A methionine on a helix, flanked by isoleucine and leucine side chains, marks the site addressed here on an archaeal DUF2073 domain-containing protein. An adjoining loop offers hydrogen-bonding groups, and nearby strands carry glutamates. The binder is a nanobody of 118 residues. All structures and binding effects described here come from computational prediction, not from measurement.

Target: MKIEIISEKVTRRLSSSDKVRMIIERVKGKSILVLEERLRPEEQAELIKETMLEIDFRDFNGIEVVTLNGEKKGGKITVVAPSDIVEVTREGDMISLMYVAGCIK

Starting nanobody: QVKLEESGGGLVQAGGSLRLSCAASGRSFSRFQLGWFRQTPGKERELVAAIDSEGGYTHYADSVKGRFTISRDNAKSTVYLQMNSLKPEDTAVYYCAANSRGSRGGYWGPGTQVTVSS

Co-folded model of the target and the binder:
């Protein structure tokens, strides 16, 4: 399992479709992604679609997506994680990740 | 563990409307992404609509865009499918589904029949 922090410089070169494809592929590979952006509404919708289409497959049980917006200088962060490995929550201005016991094998 | 149960299906004339409900029992409803699938005999299940855990983002199949609306009420642990301008090709068994969290497979309801007569 990896944590990958992906700068806006990388993601701004991607079309919305390519961005969603990259996110799904990396999360299926058990990466936790930290993106320097807020996902567009159409990107969120496509992630929901792809997650539900895969609901019965054993190697992918869904994703967690949590966004934290920066207050003063637009520091936007989106965390995307495999939901069978970590629980991702937002408490005010903090994003927390907690390992889900017994989820890896 | 979550149990899902659909209701609101039935027979309706083409052009009519139905509202399906899916009641969830168990914990953590507000953390699940939910969706509606449909299936006709001899065909694979089709994702009709999906909604994120907070209700802010939705997806619809092209065949139902503009006619169907998915919504959720987390306080009532219920997801809805409002189906308007129904067509005979919408005839199917409709299933409510939730993605799993740390377990294999998703959670599925038993389904509710929707029949649209011409």
């Amino acid at each position: 399992m990896k944590i990958e922090i992906i700068s806006e410089k990388v993601t701004r070169r991607l079309s919305s479709s390519d961005k969603v494809r990259m996110i799904i592929e990396r999360v299926k590979g058990k990466s936790i992604l930290v993106l320097e952006e807020r996902l567009r509404p159409e990107e969120q919708a496509e992630l929901i679609k792809e997650t539900m289409l895969e609901i019965d497959f054993r190697d992918f049980n869904g994703i967690e997506v949590v966004t934290l917006n920066g207050e003063k200088k637009g520091g936007k962060i989106t965390v995307v994680a495999p939901s069978d490995i970590v629980e991702v929550t937002r408490e005010g201005d903090m994003i927390s990740l907690m390992y889900v016991a017994g989820c890896i094998k | 563990q979550v149990k899902l149960e659909e209701s609101g299906g039935g027979l309706v004339q083409a052009g009519g409307s139905l509202r399906l409900s899916c009641a969830a029992s168990g914990r953590s409803f507000s953390r699940f992404q939910l969706g509606w699938f449909r299936q006709t005999p001899g065909k694979e299940r089709e994702l009709v609509a999906a909604i994120d855990s907070e209700g802010g983002y939705t997806h619809y199949a092209d065949s139902v865009k503009g006619r169907f609306t998915i919504s959720r009420d987390n306080a009532k642990s219920t997801v809805y499918l409002q189906m308007n301008s129904l067509k005979p090709e919408d005839t199917a068994v409709y299933y409510c589904a939730a993605n799993s969290r740390g377990s294999r497979g998703g959670y599925w309801g038993p389904g509710t029949q929707v029949t649209v007569s011409s």

Residues are numbered sequentially along each chain, without an antibody numbering scheme. Initially, the nanobody's Phe37, Leu47 and Ala50 rest on target Met52, its CDR3 follows the target loop from Ile55 to Asn61, and its Arg31 pairs with target Glu64 and Glu87. Each variant is made from the parent, the best design so far, and compared with it.

The variant G35I+Y57F+G106N is predicted to be strongly deleterious, yielding no reliable complex. In the parent, Gly35 of CDR1 grazes target Met52, Tyr57 of CDR2 lies against target Pro41 and Gln44, and Gly106 of CDR3 makes a backbone hydrogen bond with target Ile55. Side chains at the glycines may crowd the interface, but no substitution is isolated.

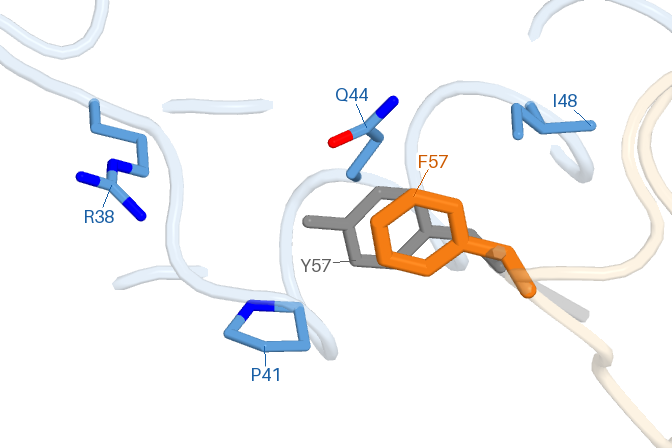
Y57F near target Pro41, Gln44 and Ile48, with the old side chain gray, the new one orange and target residues blue. Throughout, dashed lines are the polar contacts of just the one model drawn; the description keeps to bonds found in a majority of the models.

With L34F+H59D+G102R, the modelled interaction gets weaker. Asp59 in CDR2 forms a salt bridge with target Lys49, where histidine only packed, and Arg102 in CDR3 pairs with target Glu87. However, the binder's Arg31 loses Glu87, suggesting that the arginines compete. Position 34 remains marginal to the interface.

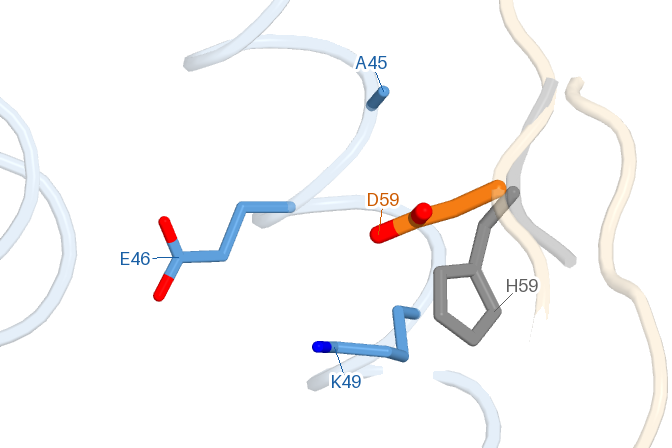
H59D beside target Ala45, Glu46 and Lys49.

In CDR3, A98L+S103G is computed to be neutral. Leucine, like alanine, only brushes target Ile55. Position 103 bonds to target Asn61 through its backbone, which glycine does as well as serine.

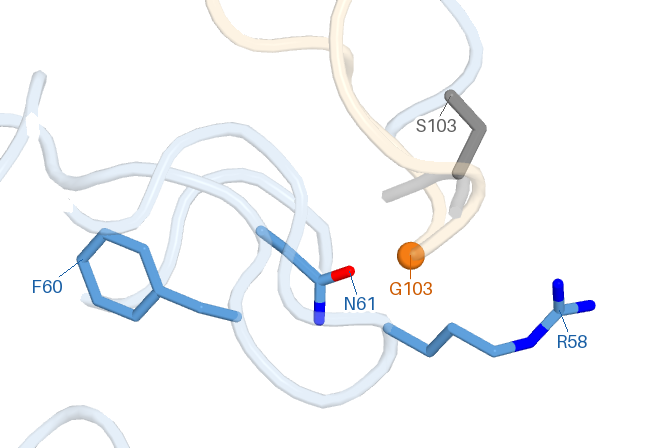
S103G near target Arg58, Phe60 and Asn61, with the old binder laid onto the new pose.

G105Y+G106R is expected to reduce affinity sharply, and no dependable pose emerges. Both CDR3 glycines lie beside target Ile55 in the parent. Glycine permits close approach and unusual backbone angles, either of which bulky replacements could prevent.

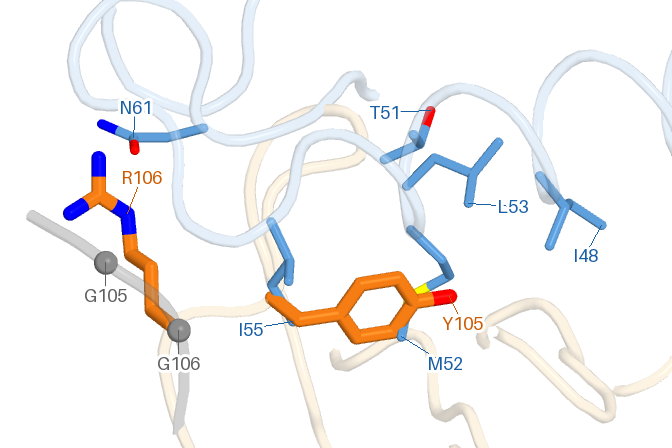
G105Y+G106R laid onto the parent's pose, near target Met52, Ile55 and Asn61.

The CDR1 pair R31Y+G35A is computed to be unfavorable. Uncharged tyrosine cannot replace the salt bridges to target Glu64 and Glu87 and finds no stable partner. Ala35 does pack against target Met52, but the pose shifts and the binder's Leu47 loses that methionine.

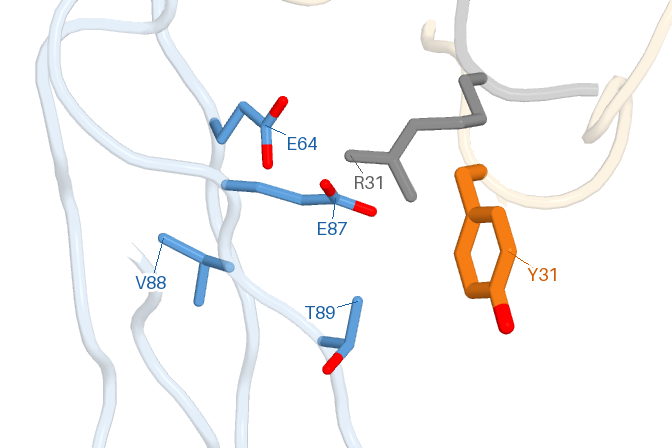
R31Y with target Glu64, Glu87 and Val88.

For A50Y+Y57L+G106Y, the predicted effect is severely deleterious, with no credible docking. The variant puts a large ring where CDR2's Ala50 meets target Met52, shortens the side chain facing target Pro41 and Gln44, and again replaces Gly106. Crowding is a plausible cause.

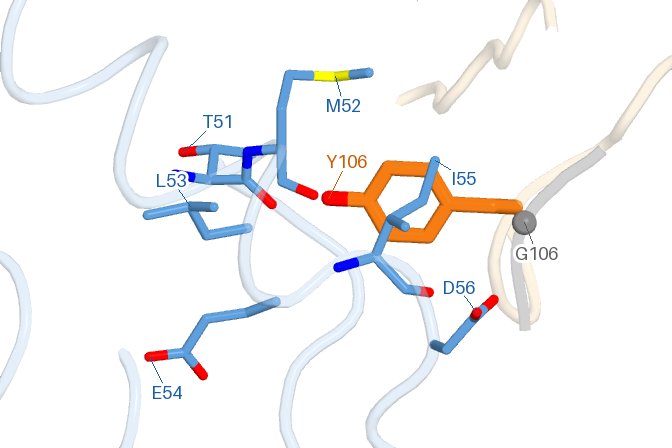
G106Y laid onto the parent's pose, beside the target segment from Thr51 to Asp56.

R101G+S103G leaves predicted affinity essentially unchanged. CDR3 gives up the salt bridge from Arg101 to target Glu64 and the hydrogen bond from position 103 to target Asn61. Neither seems essential in this parent, perhaps because exposed polar groups are nearly as well satisfied by water.

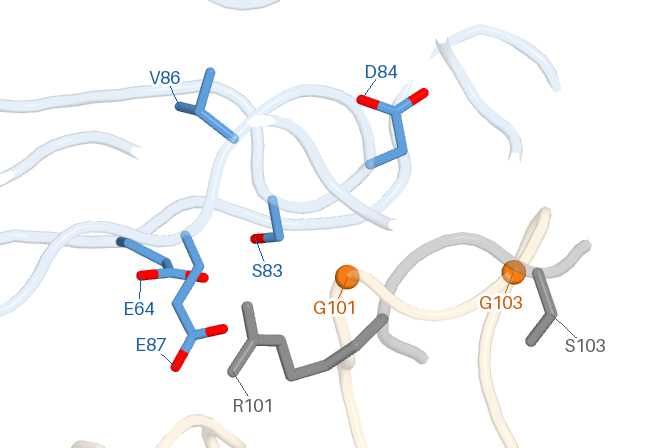
R101G+S103G near target Glu64, Ser83, Asp84 and Glu87.

S100N+S103P is also predicted to be neutral. The binder's Ser100 only skims target Asn61 and Ser83, and asparagine makes no lasting contact. Proline, which lacks an amide hydrogen, loses the backbone bond to Asn61 at little apparent cost.

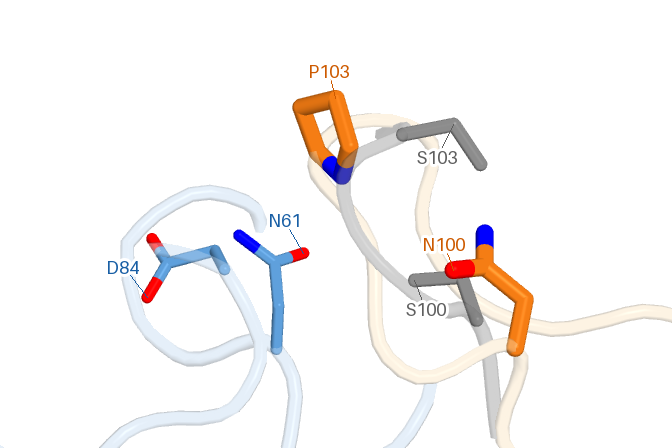
S100N+S103P near target Asn61 and Asp84.

With L34A+S100G, the modelled interaction gets stronger, and this variant becomes the parent. Gly100 forms a main-chain hydrogen bond with the backbone of target Asn61, while the neighboring Arg101 leaves target Glu64 and packs on target Val100. Glycine may let CDR3 settle closer. Ala34 hardly meets target Met52, just as leucine did, though an indirect contribution cannot be excluded.

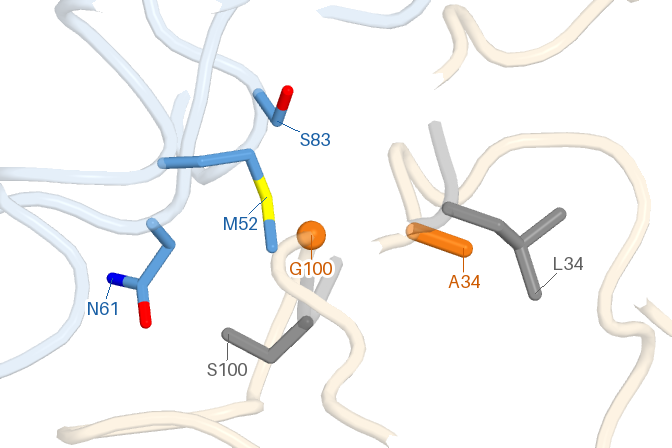
L34A+S100G with target Met52, Asn61 and Ser83.

R31K+G35N+R104Y is computed to be highly unfavorable, and the complex cannot be placed with confidence. The parent's Arg31 engages target Glu64, Glu87 and the backbone of Val88, a spread that lysine's single amino group would struggle to cover. Asn35 introduces polarity beside target Met52, and position 104 had bonded to target Asn61 through its backbone. The individual effects cannot be separated.

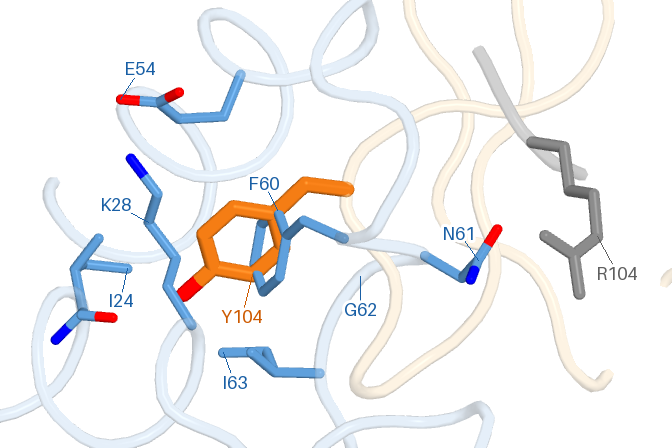
R104Y laid onto the parent's pose, near target Phe60, Asn61 and Ile63.

Q33I+R101G is expected to reduce affinity. In CDR1, isoleucine extends glutamine's contact with target Thr51 to Ile48, Met52 and Ile63. Meanwhile, Gly101 forfeits packing on target Ser83 and Val100 and a salt bridge to Glu87, and the binder's Ala50 leaves Met52. Since removing Arg101 was tolerated earlier, either its new position matters more or Ile33 fits less well than its contacts suggest.

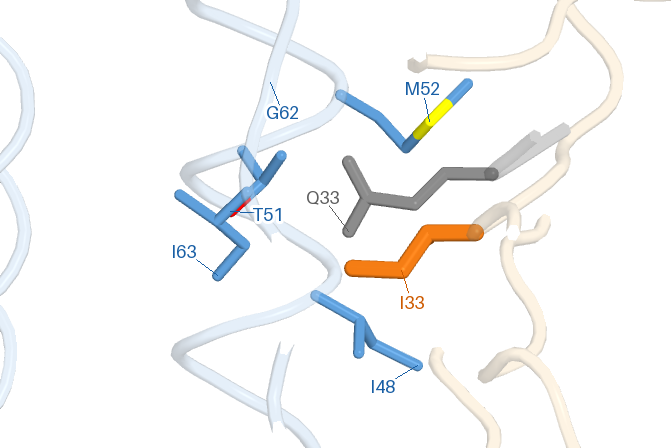
Q33I among target Ile48, Thr51, Met52 and Ile63.

S28N+D52S+N99V is predicted to be beneficial and is carried forward as the parent. In CDR3, Asn99 lay against target Ile55 and Asn61, whereas valine nestles among Met52, Ile55 and Phe60, a nonpolar setting that suits it. The loop trades Gly100's bond for backbone bonds from Arg101 and Gly102 to target Asn61 and from Gly105 to target Phe57. Ser52 keeps aspartate's contact with target Ile48 without the charge, and position 28 stays clear of the target. Valine is a likely contributor, although it is not tested alone.

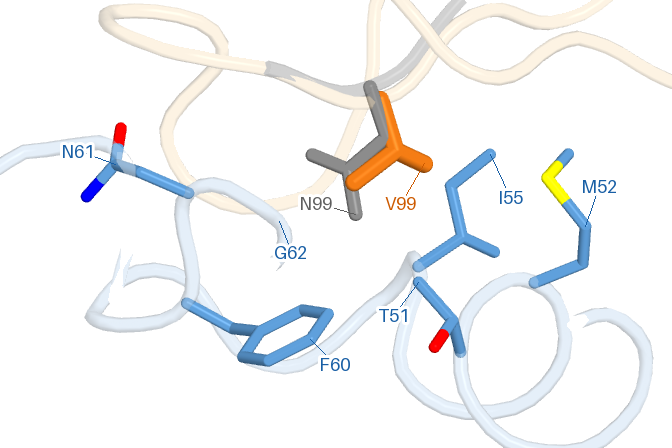
N99V with target Met52, Ile55, Phe60 and Asn61.

The modelled interaction becomes much weaker with Y57G+R101H. Glycine removes the ring that rested on target Gln44. His101 moves toward target Glu64 and Glu87, abandoning arginine's backbone bond to Asn61 and its packing on Ser83 and Val100. The binder's Phe37 and Val99 also lose target Ile55 and Phe60, respectively, so the disturbance reaches the hydrophobic center.

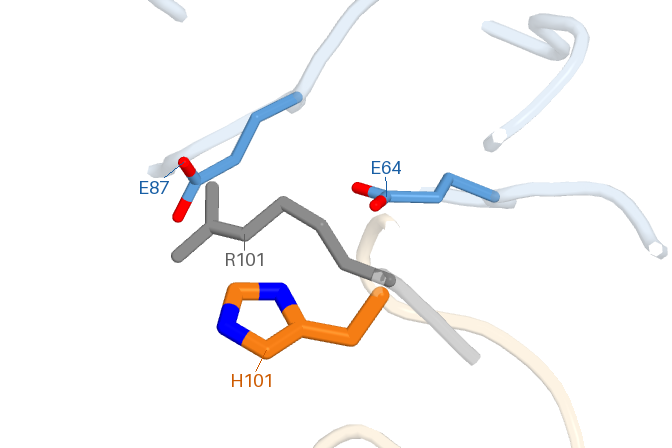
R101H near target Glu64 and Glu87, with the old binder laid onto the new pose.

R31K+G102V+G105N is expected to lower affinity greatly. Lysine keeps the salt bridge to target Glu87 but not to Glu64. Val102 loses glycine's bond to target Asn61, and Asn105 exchanges backbone bonds with target Phe57 and Phe60 for bonding to Asn61. These side chains may disturb a loop shape that glycine allows.

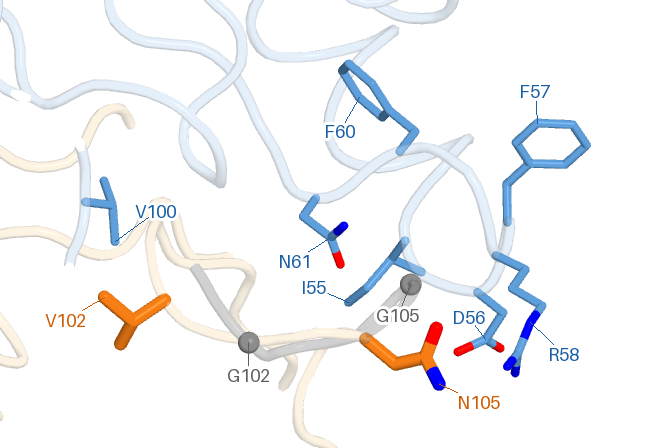
G102V+G105N near target Phe57, Phe60, Asn61 and Val100.

R31K+G102D is computed to be unfavorable. Here lysine holds neither target glutamate, so positive charge alone appears insufficient at position 31. Asp102 preserves the backbone bond to target Asn61, but the binder's Val99 loses target Met52, and its Gly105 loses target Phe57.

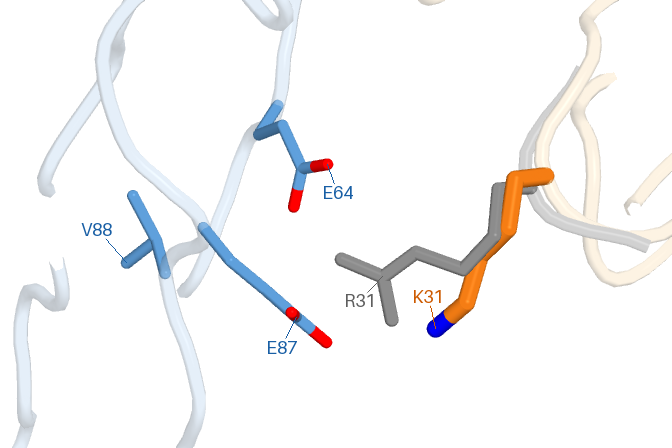
R31K with target Glu64, Glu87 and Val88.

Predicted affinity also falls with R31H+G102R. The shorter, mostly uncharged histidine makes no stable contact, and Arg102 trades the bond to target Asn61 for packing on target Val100. The binder's Arg101 takes up target Glu64, apparently without making up for these losses or for Val99 leaving target Met52 and Phe60.

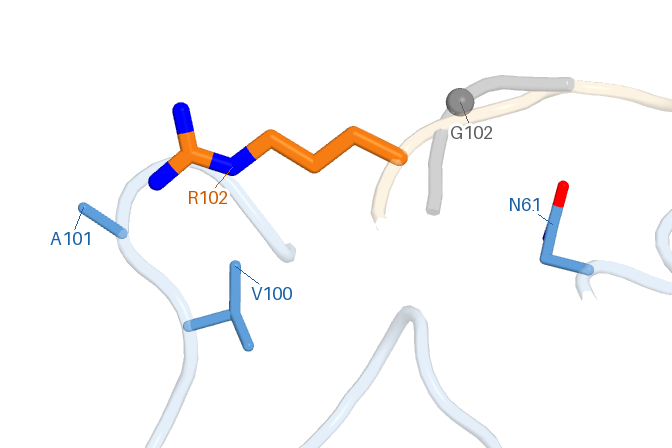
G102R near target Asn61, Val100 and Ala101.

A97I+G106F is predicted to be strongly deleterious, giving no trustworthy pose. The parent's Ala97 sits at the edge of target Met52 and Ile55, while Gly106 bonds to the Ile55 backbone. Even hydrophobic replacements probably need more room than is available here.

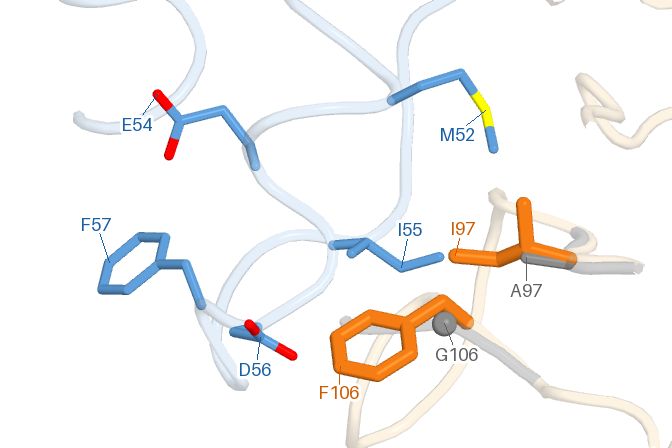
A97I+G106F laid onto the parent's pose, near target Met52, Ile55 and Phe57.

G35Y+S103R is computed to be very unfavorable, again without a well-defined complex. Position 103, which bonds to target Asn61 through its backbone, has tolerated glycine and proline. Suspicion therefore falls on the tyrosine beside target Met52, although the arginine may contribute.

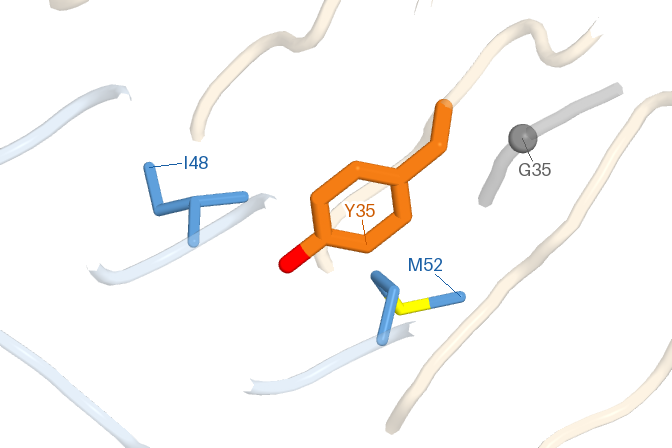
G35Y beside target Ile48 and Met52.

The best design overall combines S28N, L34A, D52S, N99V and S100G. Its predicted binding is much better than that of the starting nanobody, and its modelled interface is of moderate confidence.

Final nanobody: QVKLEESGGGLVQAGGSLRLSCAASGRNFSRFQAGWFRQTPGKERELVAAISSEGGYTHYADSVKGRFTISRDNAKSTVYLQMNSLKPEDTAVYYCAAVGRGSRGGYWGPGTQVTVSS

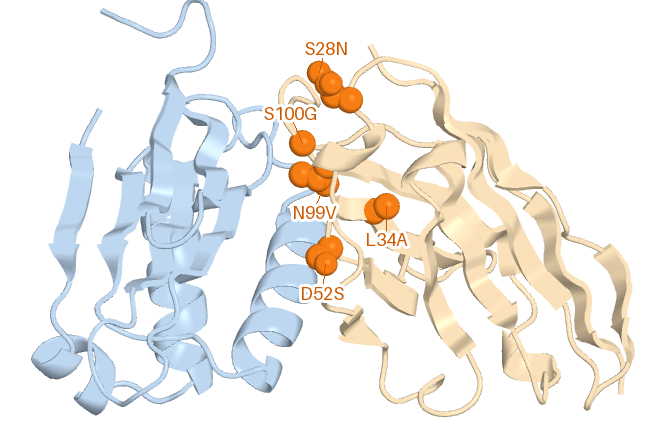
The final complex, with the target pale blue, the binder pale orange and side chains that differ from the start as orange spheres.

The predictions favor a binder that covers target Met52 and its neighbors with snug nonpolar side chains: Phe37 and Leu47 from the framework, and Val99, which also reaches target Ile55 and Phe60. Around them, the binder's Gln33 and Ser52 meet target Ile48, Tyr57 meets Gln44, His59 meets Lys49 and Trp108 meets Ile55. Arginine is preferred at position 31, facing target Glu64 and Glu87. The target loop from Ile55 to Asn61 is best matched by backbone hydrogen bonds from a glycine-rich CDR3, with glycine at 100, 102, 105 and 106 and some freedom at 103.

The changes to avoid are added side chains at binder positions 35 and 106, replacement of Arg31, and new contacts that displace the existing packing on target Met52. Because the substitutions are made in groups, these preferences are inferences, best supported where the same pattern recurs.